Researcher: This site exposes tryptophans and a methionine among charged side chains and a short loop. How does a binder cover the greasy surfaces while accommodating the polar groups beside them? The target is thiosulfate sulfurtransferase/rhodanese-like domain-containing protein 3 isoform X1, from Rhopilema esculentum.

Target sequence: MIRAAFFILNLILVAHAGSKEEPPIGVTVEQLFELMRSEDVTLIDVREPWELSVMGKIAGSTNIQGWKLKYALSLSSGEFKKRYGISLPAKNDCNLIFHCATGGRSLKAVTLARQMGWYCSRHLLGGFKAWKEYFE

Starting minibinder, 76 residues: SDEQTDRLIKQFDKITKFFRRNLRQAAKMLKEIEDSDDDGDDPEARQQTKNDRLEDIRLFLRETISSFADDIEKLQ

Computed backbone of the complex, before any changes:
């Protein structure tokens, strides 16, 4: 009884310490550019539509407002493609990548996507601001 | 010099206009949340959507404040 309780407590403490290894959560602009040149990347822009109109967008990105993302990722792959014009990535796909203006909203987005089963999804460090600075 | 002063005034104006626009957009997003009533939807899912929208607005405002502070520091 005491040994089992101690063992269970240790498992709980290890789980709460966040010691499990996860795939890297972020990509740099250079890494994203290389991925987009060499692989089939699903890049989701979680900014508000007016931000794309005013500031521009990364070519090849699809806009899904961050607050709509849970609904969007809950769709069947057929419904997702019908609504957004792109394929919903498989759950094990490491090329589902989110971005926003500077990384805050996209960190929220990738955290949600990982909770929903896209464990290898990532986000663009520094967001659209970093992308513009790299290429302009 | 007068030329340097004119340049700084224009930079301040640009930074201030960007900051004001972003605040105005955040207010519009908040109003859209307040106006988003739906009789047929699950109340708990509707509340979770509102919470997600509010968090996105909070993060957008944090970004706006950080960008403003960064721009001000570059003036010095």
């Amino acid at each position: 009884m005491i040994r089992a309780a101690f063992f269970i407590l240790n498992l709980i403490l290890v789980a709460h310490a966040g010691s499990k290894e996860e795939p890297p959560i972020g990509v740099t602009v250079e890494q994203l550019f290389e991925l987009m040149r060499s692989e089939d990347v699903t890049l989701i822009d979680v900014r508000e539509p007016w931000e794309l109109s005013v500031m521009g967008k990364i070519a090849g990105s699809t806009n899904i407002q961050g607050w709509k993302l849970k609904y969007a990722l809950s769709l069947s792959s057929g419904e997702f493609k019908k609504r957004y014009g792109i394929s919903l990535p498989a759950k094990n796909d490491c090329n589902l990548i989110f971005h926003c203006a500077t990384g805050g909203r996209s960190l929220k987005a990738v955290t949600l996507a990982r909770q929903m089963g896209w464990y290898c999804s990532r986000h663009l460090l520094g967001g659209f601001k970093a992308w513009k600075e790299y290429f302009e | 010099s007068d030329e340097q002063t004119d340049r700084l005034i224009k930079q301040f104006d640009k930074i201030t206009k960007f900051f004001r626009r972003n605040l105005r957009q955040a207010a519009k997003m908040l109003k859209e949340i307040e106006d988003s009533d739906d009789d047929g939807d699950d109340p708990e899912a509707r509340q979770q959507t509102k919470n997600d929208r509010l968090e996105d607005i909070r993060l957008f405002l944090r970004e706006t404040i950080s960008s403003f502070a960064d721009d001000i520091e570059k003036l010095q």

Modeller: Every structure and binding effect discussed here is computed, not measured. Initially, the binder's first helix lies against the target's Glu48, Trp50 and Met55, while its second extends across Trp67, Arg105 and Lys108. Each variant is compared with the parent sequence, meaning the best design so far.

Researcher: The binder's Gln25 rests on the target's Trp50. What does Gln25→Met do?

Modeller: It is superior by the score and is carried forward. Methionine keeps the Trp50 contact, although the binder's Glu63 stops packing against the target's Thr102. A flexible, nonpolar side chain probably suits the indole ring better than an amide does.

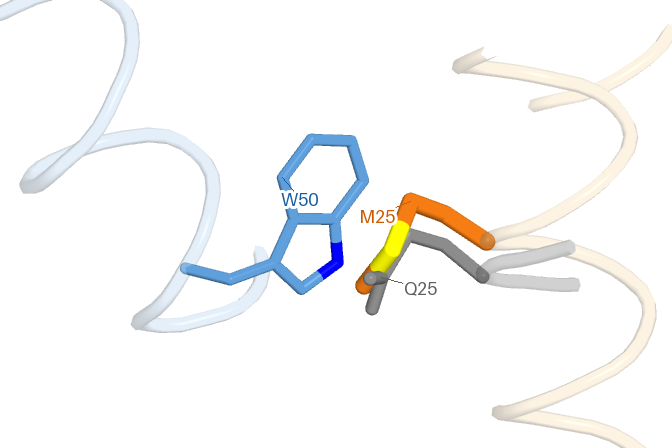
Gln25→Met beside Trp50, with the old side chain gray, the new one orange and target residues blue. The close-ups each come from a single predicted structure, whose polar contacts are dashed; the discussion ignores those that don't recur across predictions.

Researcher: And Arg21→Val? That arginine only grazes the target's Trp50, Val54 and Met55.

Modeller: The variant is inferior by the score. Valine makes no lasting target contact. It may be too short to reach, and its branching is less favorable in a helix.

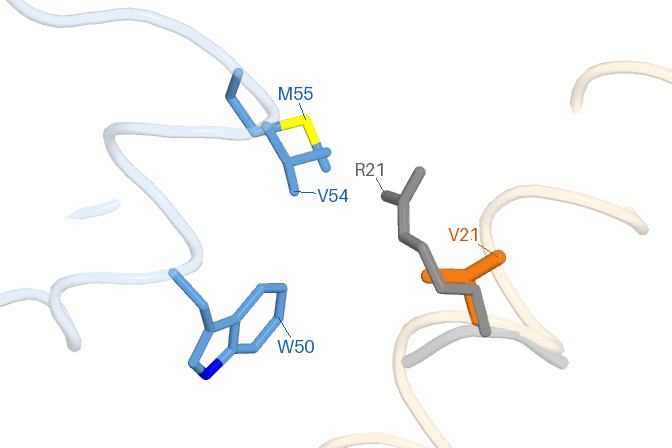
Arg21→Val with target Trp50, Val54 and Met55.

Researcher: Phe60 sits against the target's Trp50, Glu51 and Arg105. What about Phe60→Ser?

Modeller: The score is essentially unchanged, so the parent sequence stays. Serine hydrogen-bonds to Glu51. The binder's Ala26 reaches Trp50, and its Asp56 and Glu63 gain hydrogen bonds to the target backbone at Gly66 and Ala101, respectively. Meanwhile, binder Met29 leaves target Glu48, and binder Glu55 and Leu59 leave Lys108. The gains and losses appear to cancel.

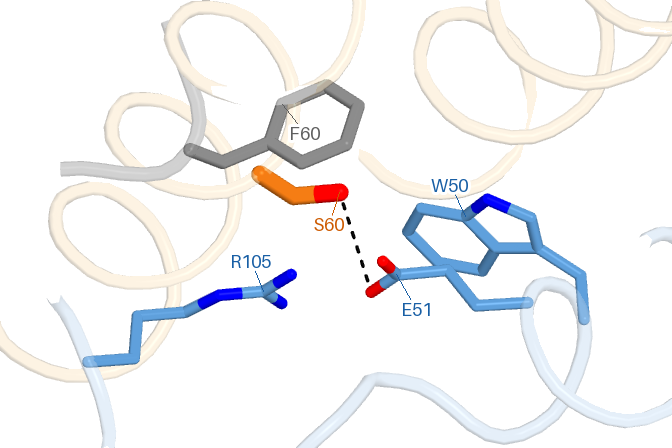
Phe60→Ser with target Trp50, Glu51 and Arg105.

Researcher: How does Phe60→Trp fare among those same neighbors?

Modeller: By the score it is far inferior, and the binder has no reliable placement. The larger ring plausibly cannot fit between the helix and the target.

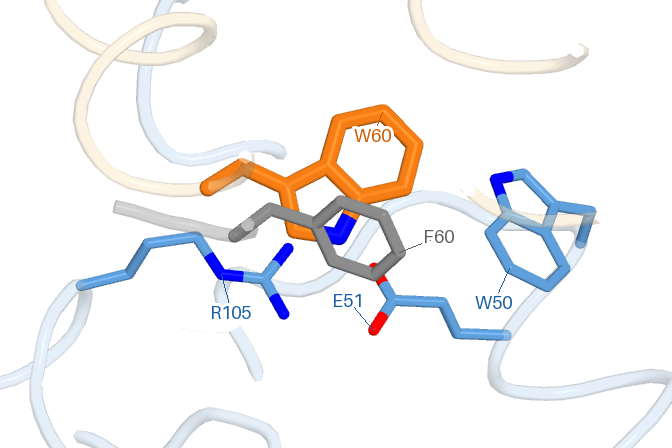
Phe60→Trp with target Trp50, Glu51 and Arg105.

Researcher: Arg53 lies against the target's Trp67. What happens with Arg53→Phe?

Modeller: This is greatly inferior by the score, with no trustworthy model of the complex. Arginine can lay its flat, positive end against an indole, and a rigid, neutral ring may be a poor substitute.

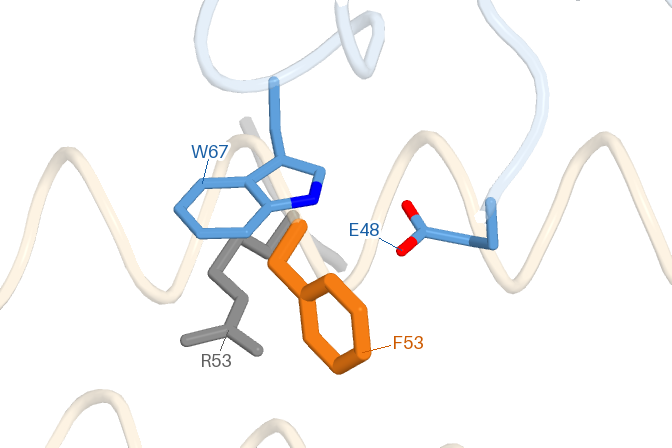
Arg53→Phe with target Glu48 and Trp67.

Researcher: Asp52 hydrogen-bonds through its backbone to the target's Lys108. What of Asp52→Met?

Modeller: The score rates it far inferior, and the binding arrangement becomes uncertain. Methionine has the same backbone, so that bond does not explain the result. Perhaps a short, negative side chain matters near the lysine.

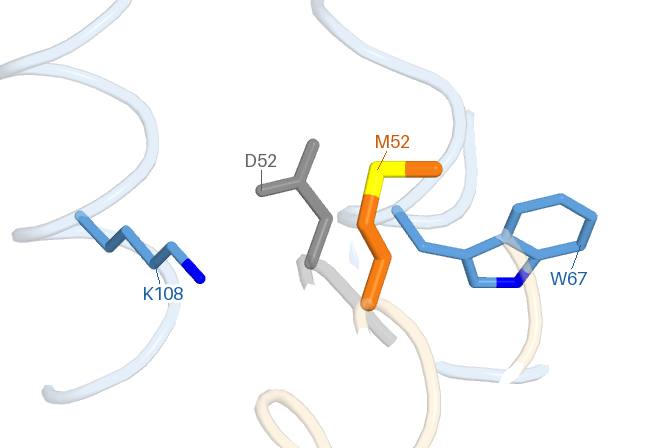
Asp52→Met with target Trp67 and Lys108.

Researcher: And Asp52→Lys, at that same contact with Lys108?

Modeller: It too is far inferior by the score and cannot be placed confidently. Repulsion could contribute, but neutral methionine also fares badly, so losing the aspartate or adding length is the likelier shared cause.

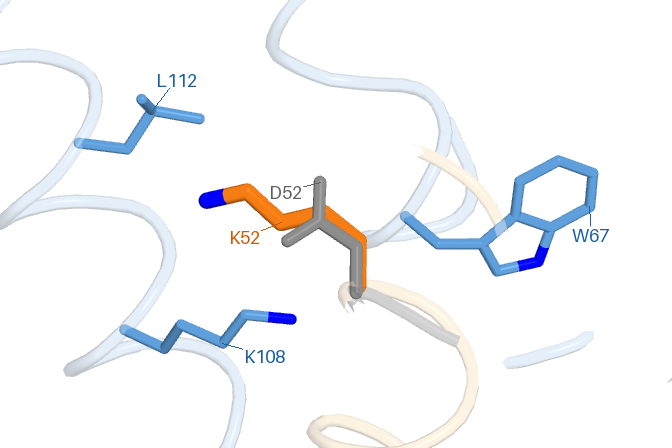
Asp52→Lys laid onto the earlier design's pose, with target Trp67, Lys108 and Leu112.

Researcher: Ile65, in the second helix, has no persistent target contact. What does Ile65→Thr do?

Modeller: The two are about level by the score, and isoleucine stays. Threonine makes no steady contact either, which probably explains the indifference.

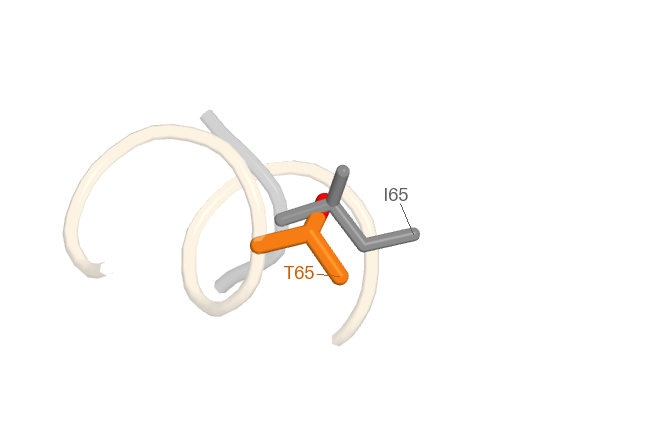
Ile65→Thr, with no target residue close enough to draw.

Researcher: Lys74, near the end of that helix, forms a salt bridge with the target's Glu133. What about Lys74→Glu?

Modeller: That mutation is far inferior by the score. The bridge disappears and the glutamate finds no stable partner. Turning attraction into repulsion likely loosens this end of the interface.

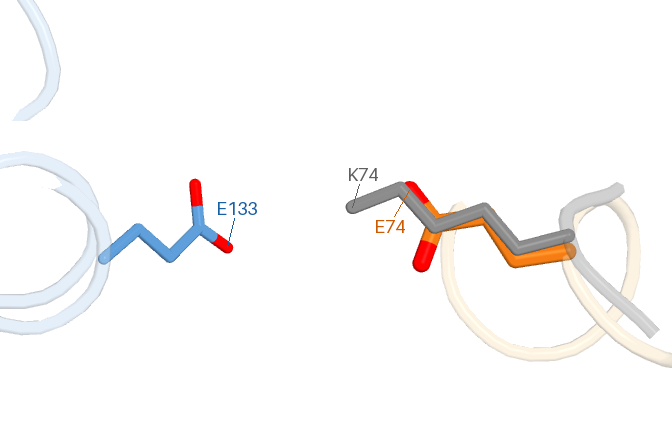
Lys74→Glu with target Glu133.

Researcher: Consider Arg21→Ile/Leu59→Gly/Phe60→Lys. On the target, the arginine brushes Trp50, Val54 and Met55, the leucine lies on Arg105 and Lys108, and the phenylalanine meets Trp50, Glu51 and Arg105.

Modeller: Together they are far inferior by the score, leaving no dependable pose. Glycine removes packing and may weaken the helix, lysine could bring positive charge near Arg105, and isoleucine shortens the reach at position 21. None can be singled out.

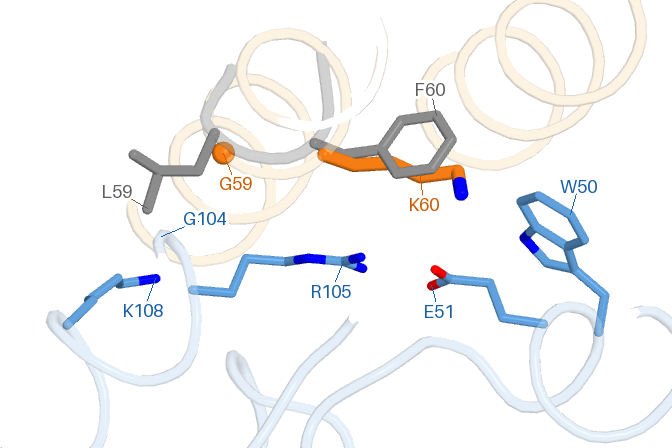
Phe60→Lys and Leu59→Gly laid onto the earlier design's pose, with target Trp50, Glu51, Gly104, Arg105 and Lys108.

Researcher: Back at the arginine on the target's Trp67, how does Arg53→Lys compare?

Modeller: The score finds it inferior. Lysine still touches Trp67, so contact and charge alone seem insufficient. Given the phenylalanine result, arginine's combination of flatness and charge may be what counts.

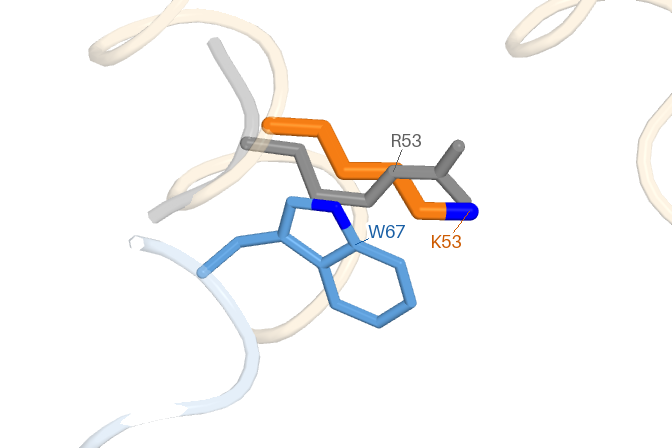
Arg53→Lys with target Trp67.

Researcher: Glu63 hydrogen-bonds to the backbone of the target's Gly104 and Arg105, and makes a salt bridge with that arginine. What does Glu63→Gln do?

Modeller: It proves far inferior by the score, and no convincing complex emerges. Glutamine is similar in size, but loses the charge and replaces an acceptor oxygen with a donor group. This pocket of backbone NH groups and arginine apparently calls for a carboxylate.

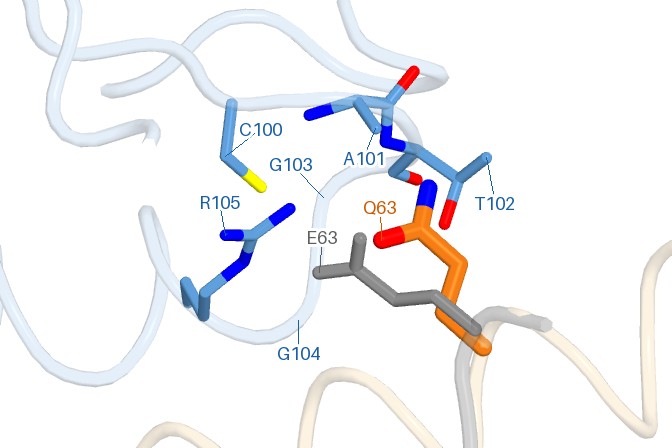
Glu63→Gln laid onto the earlier design's pose, with target Cys100, Ala101, Thr102, Gly103, Gly104 and Arg105.

Researcher: Met25 now covers the target's Trp50. What about Met25→Lys?

Modeller: Lysine is inferior by the score, though it still lies on the ring. Since methionine also outdoes glutamine, this spot seems to prefer a nonpolar tip to a polar or charged one.

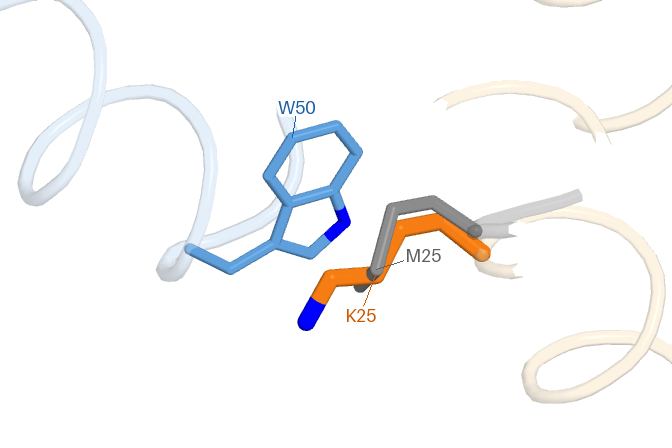
Met25→Lys with target Trp50.

Researcher: What does Phe60→Ala do to the contact with the target's Trp50, Glu51 and Arg105?

Modeller: The variant is superior by the score and becomes the parent sequence. Alanine touches only Trp50. The surrounding changes match those with serine: Ala26 meets Trp50, Asp56 and Glu63 gain backbone partners, and Met29, Glu55 and Leu59 give up the same contacts. A small residue probably lets the helices settle differently, and alanine may outdo serine because it is nonpolar and favors a helix.

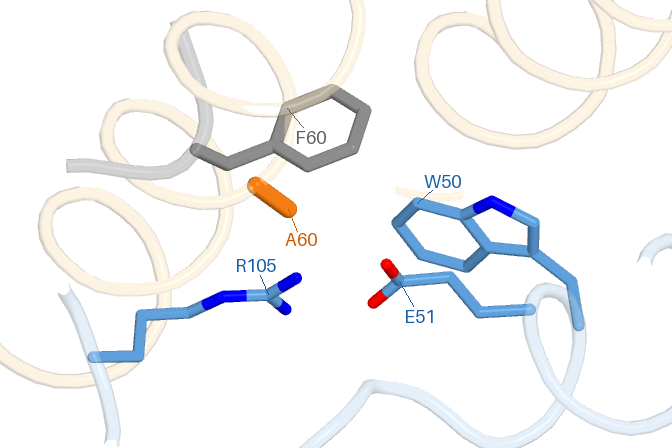
Phe60→Ala with target Trp50, Glu51 and Arg105.

Researcher: Asn22 lightly touches the target's Trp50, Glu51, Val54 and Met55. How does Asn22→Gln fare?

Modeller: By the score, it is far inferior. Glutamine packs against Trp50, Val54 and Met55, but the binder's Asp56 loses its hydrogen bond to the target's Gly66 backbone. The extra length may push the binder out of position, despite the added packing.

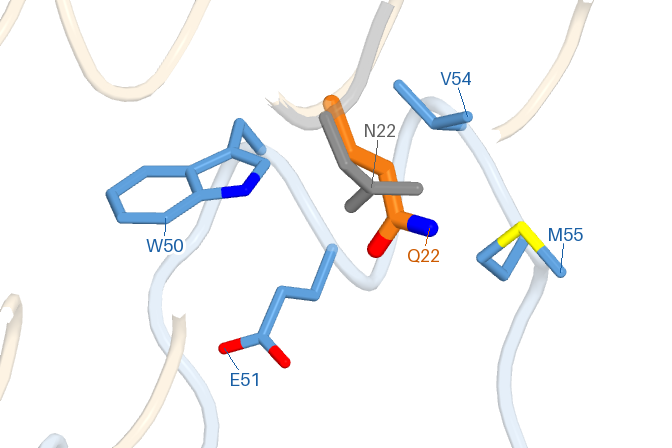
Asn22→Gln with target Trp50, Glu51, Val54 and Met55.

Researcher: Take Leu30→Ile/Thr49→Ile/Asp56→Asn. Leu30 has no steady target contact, and Thr49 rests on the target's Trp67. Asp56 packs on Gly66 and Trp67, hydrogen-bonds to their backbone and forms a salt bridge with Lys108, but sits near the negative Glu48.

Modeller: The combination is superior by the score, and all three are kept. Ile30 stays clear of the target, while Ile49 lies on Trp67. Asn56 retains the packing but loses the hydrogen bonds, the bridge and the clash of charges, and the binder's Leu59 regains Lys108. Relief of repulsion or a greasier partner for Trp67 could explain the gain, but no variant separates them.

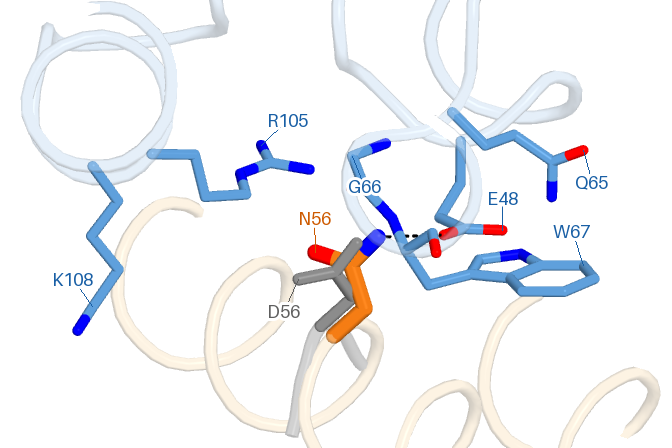
Asp56→Asn with target Glu48, Gln65, Gly66, Trp67, Arg105 and Lys108.

Researcher: In this parent sequence, Ile65 still has no regular target contact. What does Ile65→Thr do here?

Modeller: It makes no appreciable difference to the score and is not adopted. Threonine again appears to lie outside the interface.

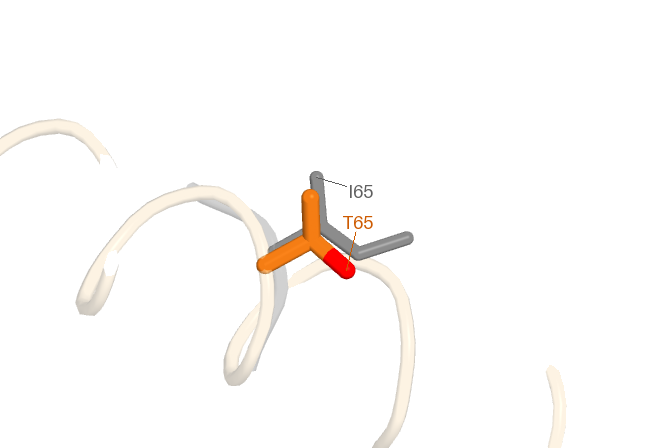
Ile65→Thr, with no target residue near enough to show.

Researcher: Which design is best overall?

Modeller: The one carrying Gln25→Met/Leu30→Ile/Thr49→Ile/Asp56→Asn/Phe60→Ala. It is far superior to the start by the score, and its interface is predicted with confidence.

Final sequence: SDEQTDRLIKQFDKITKFFRRNLRMAAKMIKEIEDSDDDGDDPEARQQIKNDRLENIRLALRETISSFADDIEKLQ

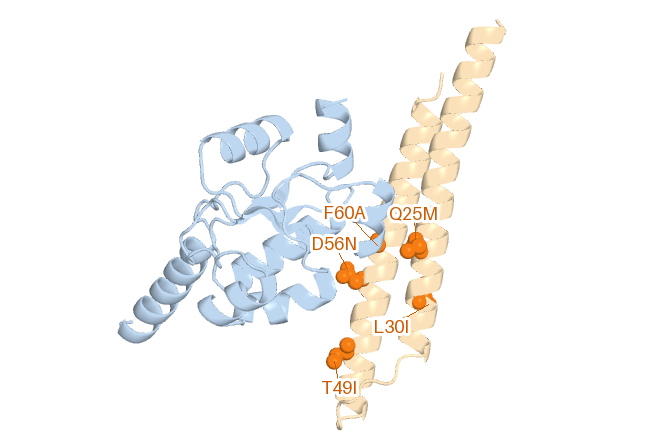
The final complex, with the target pale blue, the binder pale orange and side chains that differ from the start as orange spheres.

Researcher: So what does this target want from a binder?

Modeller: The predictions favor a largely nonpolar cover for the target's Trp50, made from the binder's Met25, Ala26, Met29, Ile57 and a small Ala60. Asn22 adds a hydrogen bond to that tryptophan, while Phe18 and Arg21 meet the target's Met55 and Val54. At the target's Trp67 they favor arginine at binder position 53, flanked by Ile49 and Asn56, though those two are supported only as part of a combination. Nearby, Leu59 lies across the target's Arg105 and Lys108, and aspartate is preferred at binder position 52.

They also favor well-placed charges. The binder's Glu63 supplies a carboxylate to the target's Arg105 and the loop just before it. Its Asp70 and Asp71 pair with target Lys129, and its Lys74 with target Glu133, although like charges also lie close in that cluster.

On the binder, the predictions argue against bulk at position 60, extra length at 22, valine at 21, a polar tip at 25, replacing Asp52 or Arg53, neutralizing Glu63 and reversing the charge of Lys74.